User: What surface does this nanobody cover on its target, a sulfurtransferase from an unclassified Candidatus Blochmannia?

Target: MNKQTLKLITDSEGYLLNFNDWNEEIATLIANNDKILLKNPHWEIIYFVRSFYTKFNISPNIRLLVKKLALKYGPNKGNSIYLLRLFQNNEIAREIAKISGLPKPKKCL

Starting nanobody: QVQLVESGGGVVQAGGSLRLSCAASGSIAGYGIAAWYRQAPGNVRRLVAAIINPSRRTNYEDSVRGRFTISRDNAENTVSLQMNSLKPEDTAIYYCNVVKFRYPNSDSYESWGQGTQVTVSS

Predicted complex (target, then binder):
Amino acid sequence: MNKQTLKLITDSEGYLLNFNDWNEEIATLIANNDKILLKNPHWEIIYFVRSFYTKFNISPNIRLLVKKLALKYGPNKGNSIYLLRLFQNNEIAREIAKISGLPKPKKCL
Amino acid sequence: QVQLVESGGGVVQAGGSLRLSCAASGSIAGYGIAAWYRQAPGNVRRLVAAIINPSRRTNYEDSVRGRFTISRDNAENTVSLQMNSLKPEDTAIYYCNVVKFRYPNSDSYESWGQGTQVTVSS
């Protein structure tokens, strides 16, 4: 049931097709499909990147995400090891973008 | 958690129309996903249509796109499925579903109706 709904609202890579369709139920469906149980620390990151995207129209890559999180929450939360522990994926920024309903982050040059 | 009751099923000739209704026992305004599923004999329950809050965007299985329309009315606490150009392969038990997740964890409230039979004769 959850996988059937995701097939209708996500692209072939798992990104939400329409940013404004996002809600907490959809975020939870995407995360559960990737075996991630969302807790308070996850939601903090999710709302941060959604607010960031709304303001700047940029889906942050890992370098930008770490920098902005460190500026807002300090280096203990603004680092890739912290994010890896939460989101359990080598493509950390892509996983966060999928769960947050953001488009696929572009790689830095 | 709301209780759901489907109605509007029945027997109809191919090419005909039916409107299914799903009445909720309470407010569905906070439920981010409402959907209709169907289960044909000997098959698993499959998604037919979903409507997503707050965007109100609708999504359909390919076999029903253009023929079926899902809608929801938060004021009347109903979810509806208009089914046009019905085919014998649309014969199934149709189930209404609503989903709400509890923030800040992944637990969810999910409610299902008991189902309503739709039979499309040749």
């Amino acid at each position: 049931m959850n996988k059937q709904t995701l097939k209708l609202i996500t692209d072939s890579e798992g990104y939400l097709l329409n940013f404004n369709d996002w809600n907490e139920e959809i975020a939870t469906l995407i995360a559960n499909n990737d075996k991630i149980l969302l807790k308070n620390p996850h939601w903090e990151i999710i709302y941060f990147v959604r607010s960031f995207y709304t303001k700047f129209n940029i889906s942050p890559n890992i370098r930008l995400l770490v920098k902005k999180l460190a500026l807002k929450y300090g280096p203990n939360k603004g680092n890739s090891i912290y994010l890896l522990r939460l989101f359990q994926n080598n493509e950390i920024a892509r996983e966060i973008a999928k769960i947050s309903g953001l488009p696929k982050p572009k790689k830095c040059l | 958690q709301v209780q759901l009751v489907e109605s509007g099923g029945g027997v109809v000739q191919a090419g005909g129309s039916l409107r299914l209704s799903c009445a909720a026992s309470g407010s569905i305004a906070g439920y981010g996903i409402a959907a209709w599923y169907r289960q044909a004999p000997g098959n698993v329950r499959r998604l037919v249509a979903a409507i997503i809050n707050p965007s109100r965007r609708t999504n359909y299985e390919d076999s029903v796109r253009g023929r079926f329309t899902i809608s929801r009315d938060n004021a009347e606490n109903t979810v509806s499925l208009q089914m046009n150009s019905l085919k014998p392969e649309d014969t199934a038990i149709y189930y209404c579903n609503v989903v709400k997740f509890r923030y800040p964890n992944s637990d969810s409230y999910e409610s299902w109706g008991q189902g309503t039979q739709v039979t499309v004769s040749s």

Reply: It covers helices and connecting loops in the target's N-terminal half, using all three CDR loops and part of its framework. Every structure and binding outcome here is computed, not measured. Numbering runs sequentially along each chain, with no antibody scheme. Each round starts from the parent sequence, meaning the best design so far.

User: The first round puts valine in place of Gly32 in CDR1, whose backbone hydrogen-bonds to the target's Asn23. Is the variant worse at binding than the parent sequence?

Reply: Yes, it is predicted to be worse, so glycine stays. No reliable pose emerges to show why, though there may be little room for a branched side chain here.

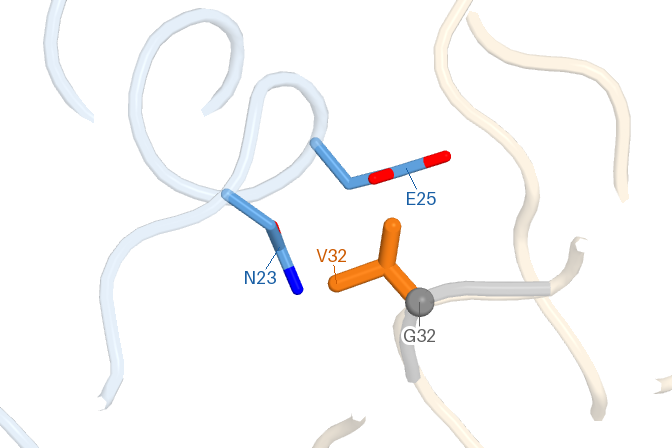
Valine in place of Gly32, laid onto the earlier design's pose near target Asn23 and Glu25, with the old residue gray, the new one orange and target residues blue. Throughout, dashed lines are the polar contacts of just the one model drawn; the discussion ignores those that don't recur across predictions.

User: Next come alanine in place of Ser55 in CDR2 and leucine in place of Phe101 in CDR3. The serine hydrogen-bonds to target Asp21. The phenylalanine rests against target Glu25, Thr28 and Leu29, with a backbone hydrogen bond to Glu25. Does the pair improve binding?

Reply: No, predicted binding is worse, and neither substitution is kept. The variant's placement is uncertain. Alanine lacks the hydroxyl that bonds to Asp21, but either change could be responsible.

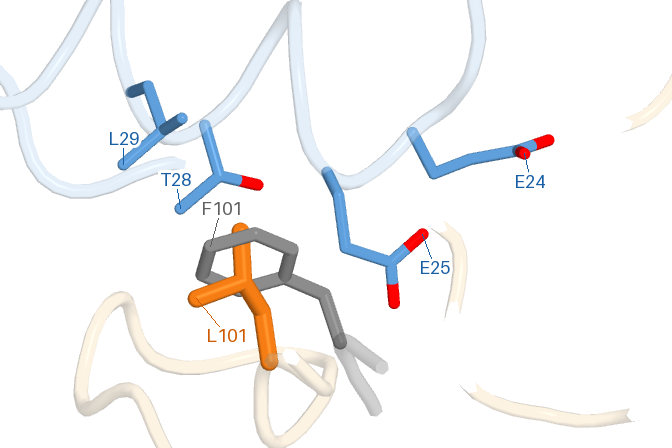
Leucine in place of Phe101, with target Glu24, Glu25, Thr28 and Leu29.

User: Arg57 in CDR2 lies against target Asn18 and Asp21 and forms a salt bridge with the latter. Would I regret ordering glutamine in its place?

Reply: Probably; binding is expected to get worse, so arginine remains. The new contacts are unclear, but neutral glutamine cannot form a salt bridge, which is a likely cost.

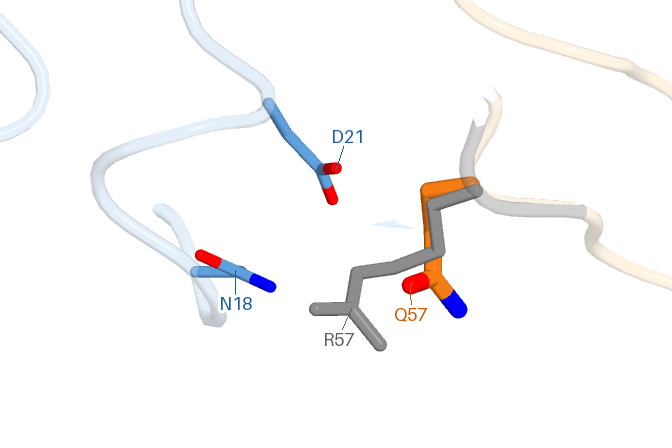
Glutamine in place of Arg57, with target Asn18 and Asp21.

User: Now take serine in place of Pro54 in CDR2, with valine in place of Phe101. The proline only grazes target Trp22, while the phenylalanine covers target Glu25, Thr28 and Leu29. Does this variant lose affinity?

Reply: No, it makes a large predicted gain and becomes the parent sequence. Ser54 hydrogen-bonds to target Asn23 and to the backbone of Asp21 and Trp22. Val101 gives up Leu29 but keeps the other contacts, including the backbone bond to Glu25. Elsewhere, binder Ile52 meets target Asp21, and binder Ser106 settles against target Leu38 and hydrogen-bonds to Trp43, while binder Asn53 loses its backbone bond to target Asn23.

Serine can donate hydrogen bonds to this polar loop, which proline cannot, and the smaller valine may let CDR3 seat better. Since they arrive together, neither gets sole credit.

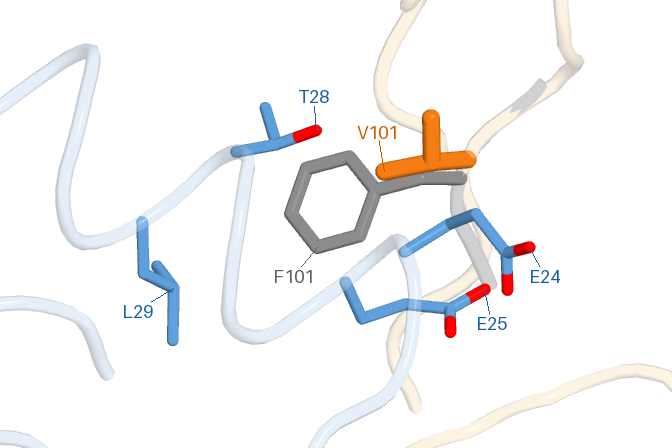
Valine in place of Phe101, with target Glu24, Glu25, Thr28 and Leu29.

User: Binder Ser55 now both touches and hydrogen-bonds to target Asp21. Is a variant with aspartate in place of Ser55 worse at binding than the parent sequence?

Reply: Yes, it is predicted to be far worse, and serine stays. There is no dependable pose, but a carboxylate placed beside Asp21 would probably trade a hydrogen bond for charge repulsion.

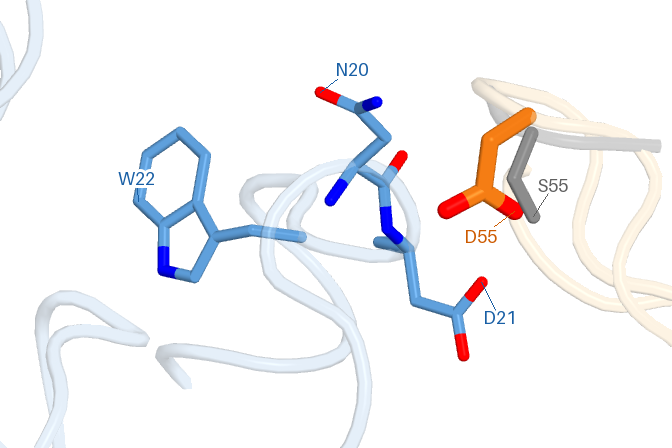
Aspartate in place of Ser55, laid onto the earlier design's pose near target Asn20, Asp21 and Trp22.

User: Binder Val101 sits against target Glu25 and Thr28, its backbone bonded to Glu25. Does tyrosine in place of Val101 make it bind better?

Reply: No, modelled binding is much worse, so valine is retained. Tyrosine keeps those contacts, reaches target Glu24 and Trp43, and hydrogen-bonds to Trp43. Meanwhile, binder Ser106 loses its own bond to Trp43. The large ring may disturb the rest of CDR3, so extra contacts need not mean a better fit.

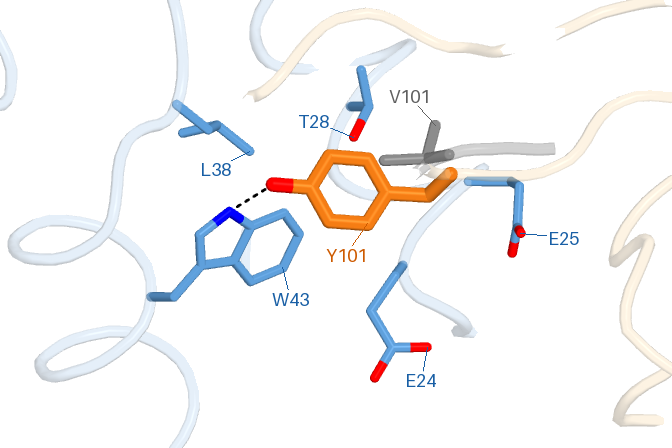
Tyrosine in place of Val101, with target Glu24, Glu25, Thr28, Leu38 and Trp43.

User: Binder Ser54 hydrogen-bonds to target Asn23 and the backbone of Asp21 and Trp22. Is tyrosine in place of Ser54 something I'd regret ordering?

Reply: Probably; predicted binding falls sharply, and the substitution is dropped. The variant cannot be placed with confidence. Tyrosine also has a hydroxyl, but its ring probably holds it too far out to make serine's close bonds.

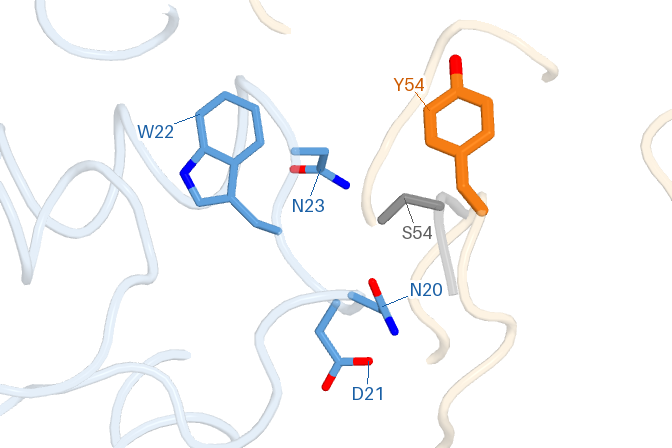
Tyrosine in place of Ser54, with target Asn20, Asp21, Trp22 and Asn23.

User: This round pairs threonine in place of Ser55 with lysine in place of Arg57. The serine hydrogen-bonds to target Asp21, and the arginine forms a salt bridge with it while touching target Asn18. Is affinity lost?

Reply: Yes, a great deal in the prediction, so both originals stay. No trustworthy pose is available. Although both substitutions are conservative, threonine's extra methyl or lysine's shorter reach might spoil the geometry around Asp21. Their effects cannot be separated here.

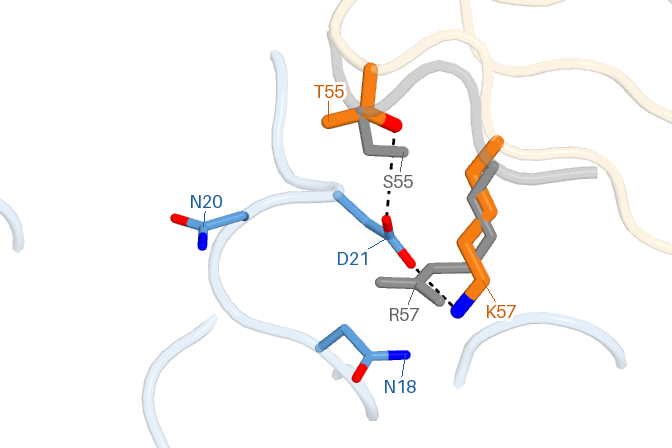
Threonine in place of Ser55 and lysine in place of Arg57, with target Asn18, Asn20 and Asp21.

User: What about threonine in place of Ser55 with alanine in place of Val101? The serine bonds to target Asp21, and the valine contacts target Glu25 and Thr28. Does this bind worse than the parent sequence?

Reply: Yes, it is computed to be far worse, and neither carries forward. Its contacts are unresolved. Alanine may be too small to cover the target helix, or threonine, shared with the previous round, may fit poorly.

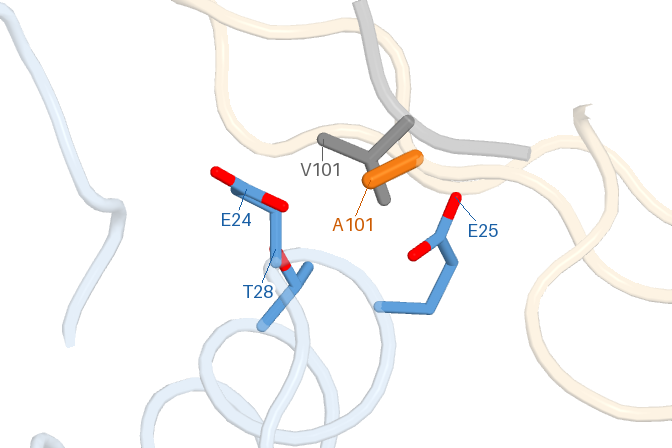
Alanine in place of Val101, with target Glu24, Glu25 and Thr28.

User: Lys100 in CDR3 only brushes target Glu25. Quick question: does glutamate in place of Lys100 help binding?

Reply: No, predicted binding is much weaker, so lysine stays. The variant has no clear pose, and so faint a contact does not explain the drop. Charge acts at a distance, however, and target Glu24 and Glu25 could repel the new glutamate.

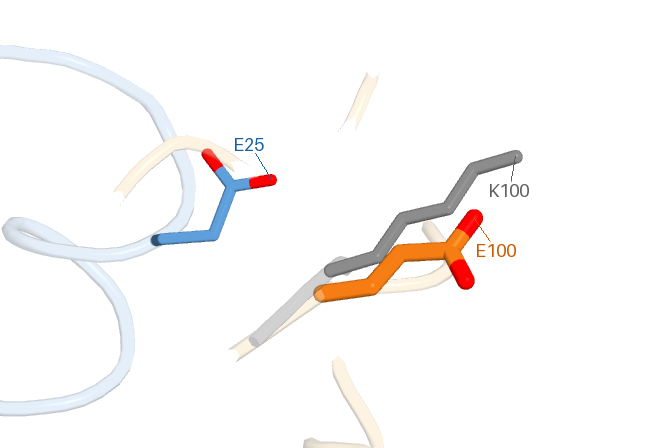
Glutamate in place of Lys100, with target Glu25.

User: Ser108 in CDR3 has no consistent contact with the target. Would I regret ordering isoleucine in place of Ser108?

Reply: No, it improves predicted binding and joins the parent sequence. Ile108 leans against target Thr28. Its larger, nonpolar side chain probably bridges a gap to the helix and buries surface that serine leaves open.

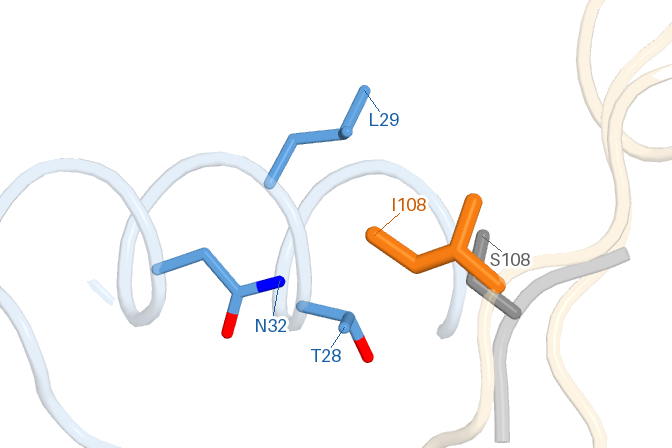
Isoleucine in place of Ser108, with target Thr28, Leu29 and Asn32.

User: On this parent sequence, the backbone of binder Gly32 still bonds to target Asn23. Does valine in place of Gly32 lose affinity here?

Reply: Yes, the predicted loss is large, and glycine is kept. Val32 touches target Glu25, but the Asn23 bond disappears. Binder Ile33 loses target Glu25, binder Ile52 trades target Ile26 for Ile9, and binder Ser54 loses its bond to the backbone of target Asp21. Binder Val101 and Ile108 do gain contact with target Leu29. The added bulk seems to shift the neighbouring loops, which would also fit the first round.

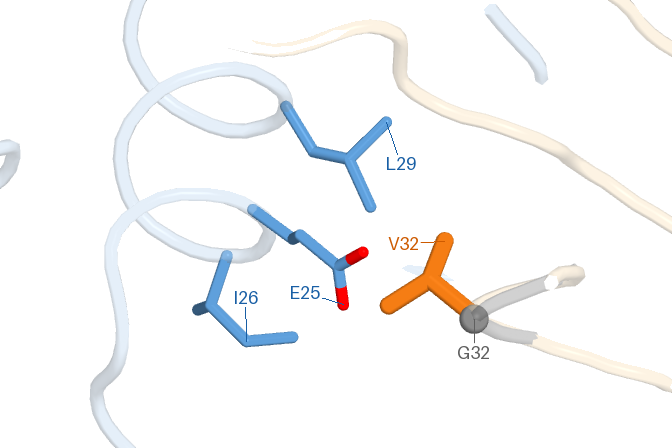
Valine in place of Gly32, with the old binder laid onto the new pose near target Glu25, Ile26 and Leu29.

User: Tyr103 in CDR3 currently rests on target Trp43. Is a variant with leucine in place of Tyr103 worse at binding?

Reply: No, it is predicted to be better and becomes the parent sequence. Leu103 keeps the Trp43 contact and adds target Glu24. Leucine may fit more snugly between the indole ring and the glutamate's carbon chain.

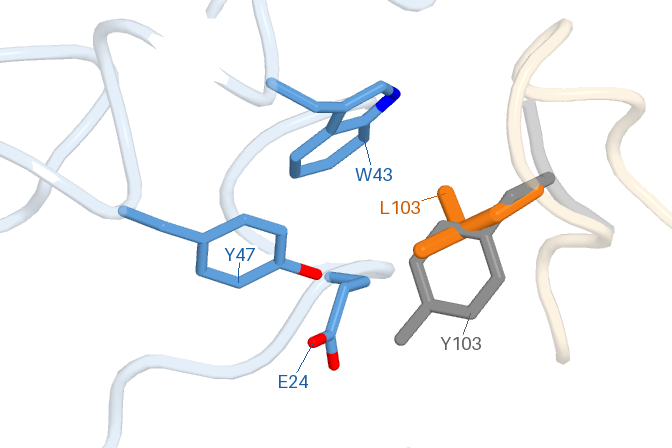
Leucine in place of Tyr103, with target Glu24, Trp43 and Tyr47.

User: Next are leucine in place of Val101 and valine in place of Leu103. Val101 contacts target Glu25 and Thr28, and Leu103 contacts target Glu24 and Trp43. Does the swap make it bind better?

Reply: No, modelled binding is far worse, and the parent sequence stands. Leu101 holds Glu25 but leaves Thr28 for Glu24 and Trp43, while Val103 makes no lasting contact. Binder Asn105 picks up target Lys39 and a bond to the Asn40 backbone, but binder Pro104 loses Asn40 and binder Ser106 loses its bond to the backbone of target Leu38. Binder Ile33 moves from target Glu25 to Thr5. Side-chain length probably matters to how CDR3 sits, though neither substitution is isolated.

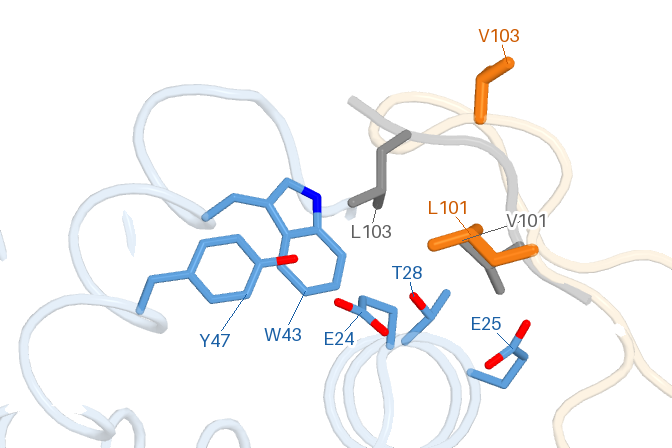
Leucine in place of Val101 and valine in place of Leu103, with target Glu24, Glu25, Thr28, Trp43 and Tyr47.

User: Pro104 in CDR3 lies against target Asn40, and its backbone hydrogen-bonds to target Trp43. Is leucine in place of Pro104 an order I'd regret?

Reply: Probably; binding is expected to weaken, so proline remains. Leu104 has no stable contact with the target. Proline's rigid ring likely holds the loop in the shape those interactions need.

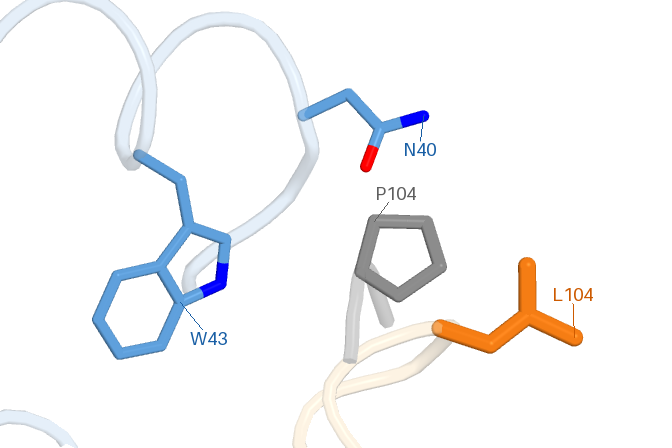
Leucine in place of Pro104, with target Asn40 and Trp43.

User: Binder Ser54 now hydrogen-bonds to the backbone of target Asn20, Asp21 and Trp22. Does valine in place of Ser54 cost affinity?

Reply: Yes, predicted affinity is lost, and serine stays. Val54 merely skims target Asn20, Trp22 and Asn23. The hydrogen bonds are gone, probably because valine has no hydroxyl to offer.

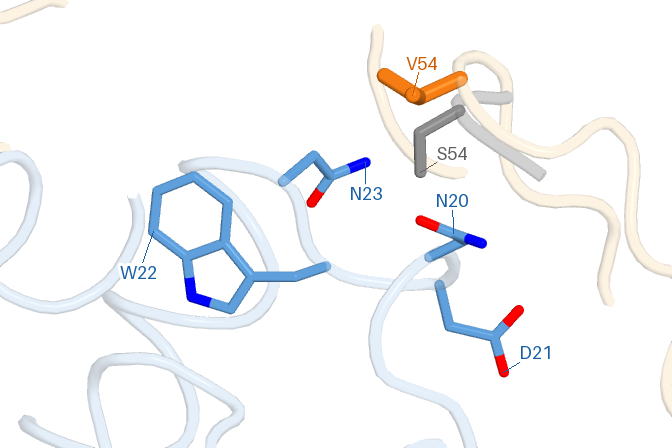
Valine in place of Ser54, with target Asn20, Asp21, Trp22 and Asn23.

User: Which design comes out best overall?

Reply: It is the one with serine in place of Pro54, valine in place of Phe101, leucine in place of Tyr103 and isoleucine in place of Ser108. It is predicted to bind far better than the starting nanobody, with a confidently modelled interface.

Final nanobody: QVQLVESGGGVVQAGGSLRLSCAASGSIAGYGIAAWYRQAPGNVRRLVAAIINSSRRTNYEDSVRGRFTISRDNAENTVSLQMNSLKPEDTAIYYCNVVKVRLPNSDIYESWGQGTQVTVSS

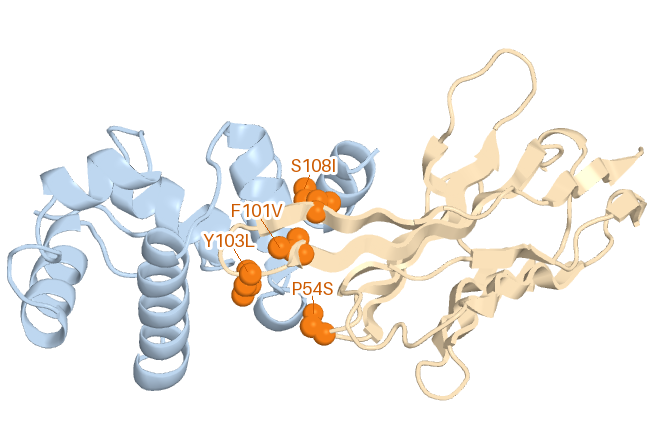
The whole final complex, with the target pale blue, the binder pale orange and the side chains that differ from the start as orange spheres.

User: So what does this target want from a binder?

Reply: Along the target loop from Asn18 to Asn23, the predictions favor precise polar partners: small hydroxyl side chains at binder positions 54 and 55, arginine at 57 to pair with target Asp21, and glycine at 32 for a close backbone approach.

Around target Glu24, Glu25, Thr28 and Trp43, they favor aliphatic side chains sized to each site: valine at binder position 101, leucine at 103 and isoleucine at 108. Binder Pro104 and Ser106 add hydrogen bonds to target Trp43. Framework residues Tyr37, Arg45, Leu47 and Trp112 cover the target's N-terminus, though no round tests them.

The predictions argue against acidic residues at binder positions 55 and 100, valine at 32, bulky or nonpolar residues at 54, tyrosine at 101, and giving up the arginine at 57 or the proline at 104.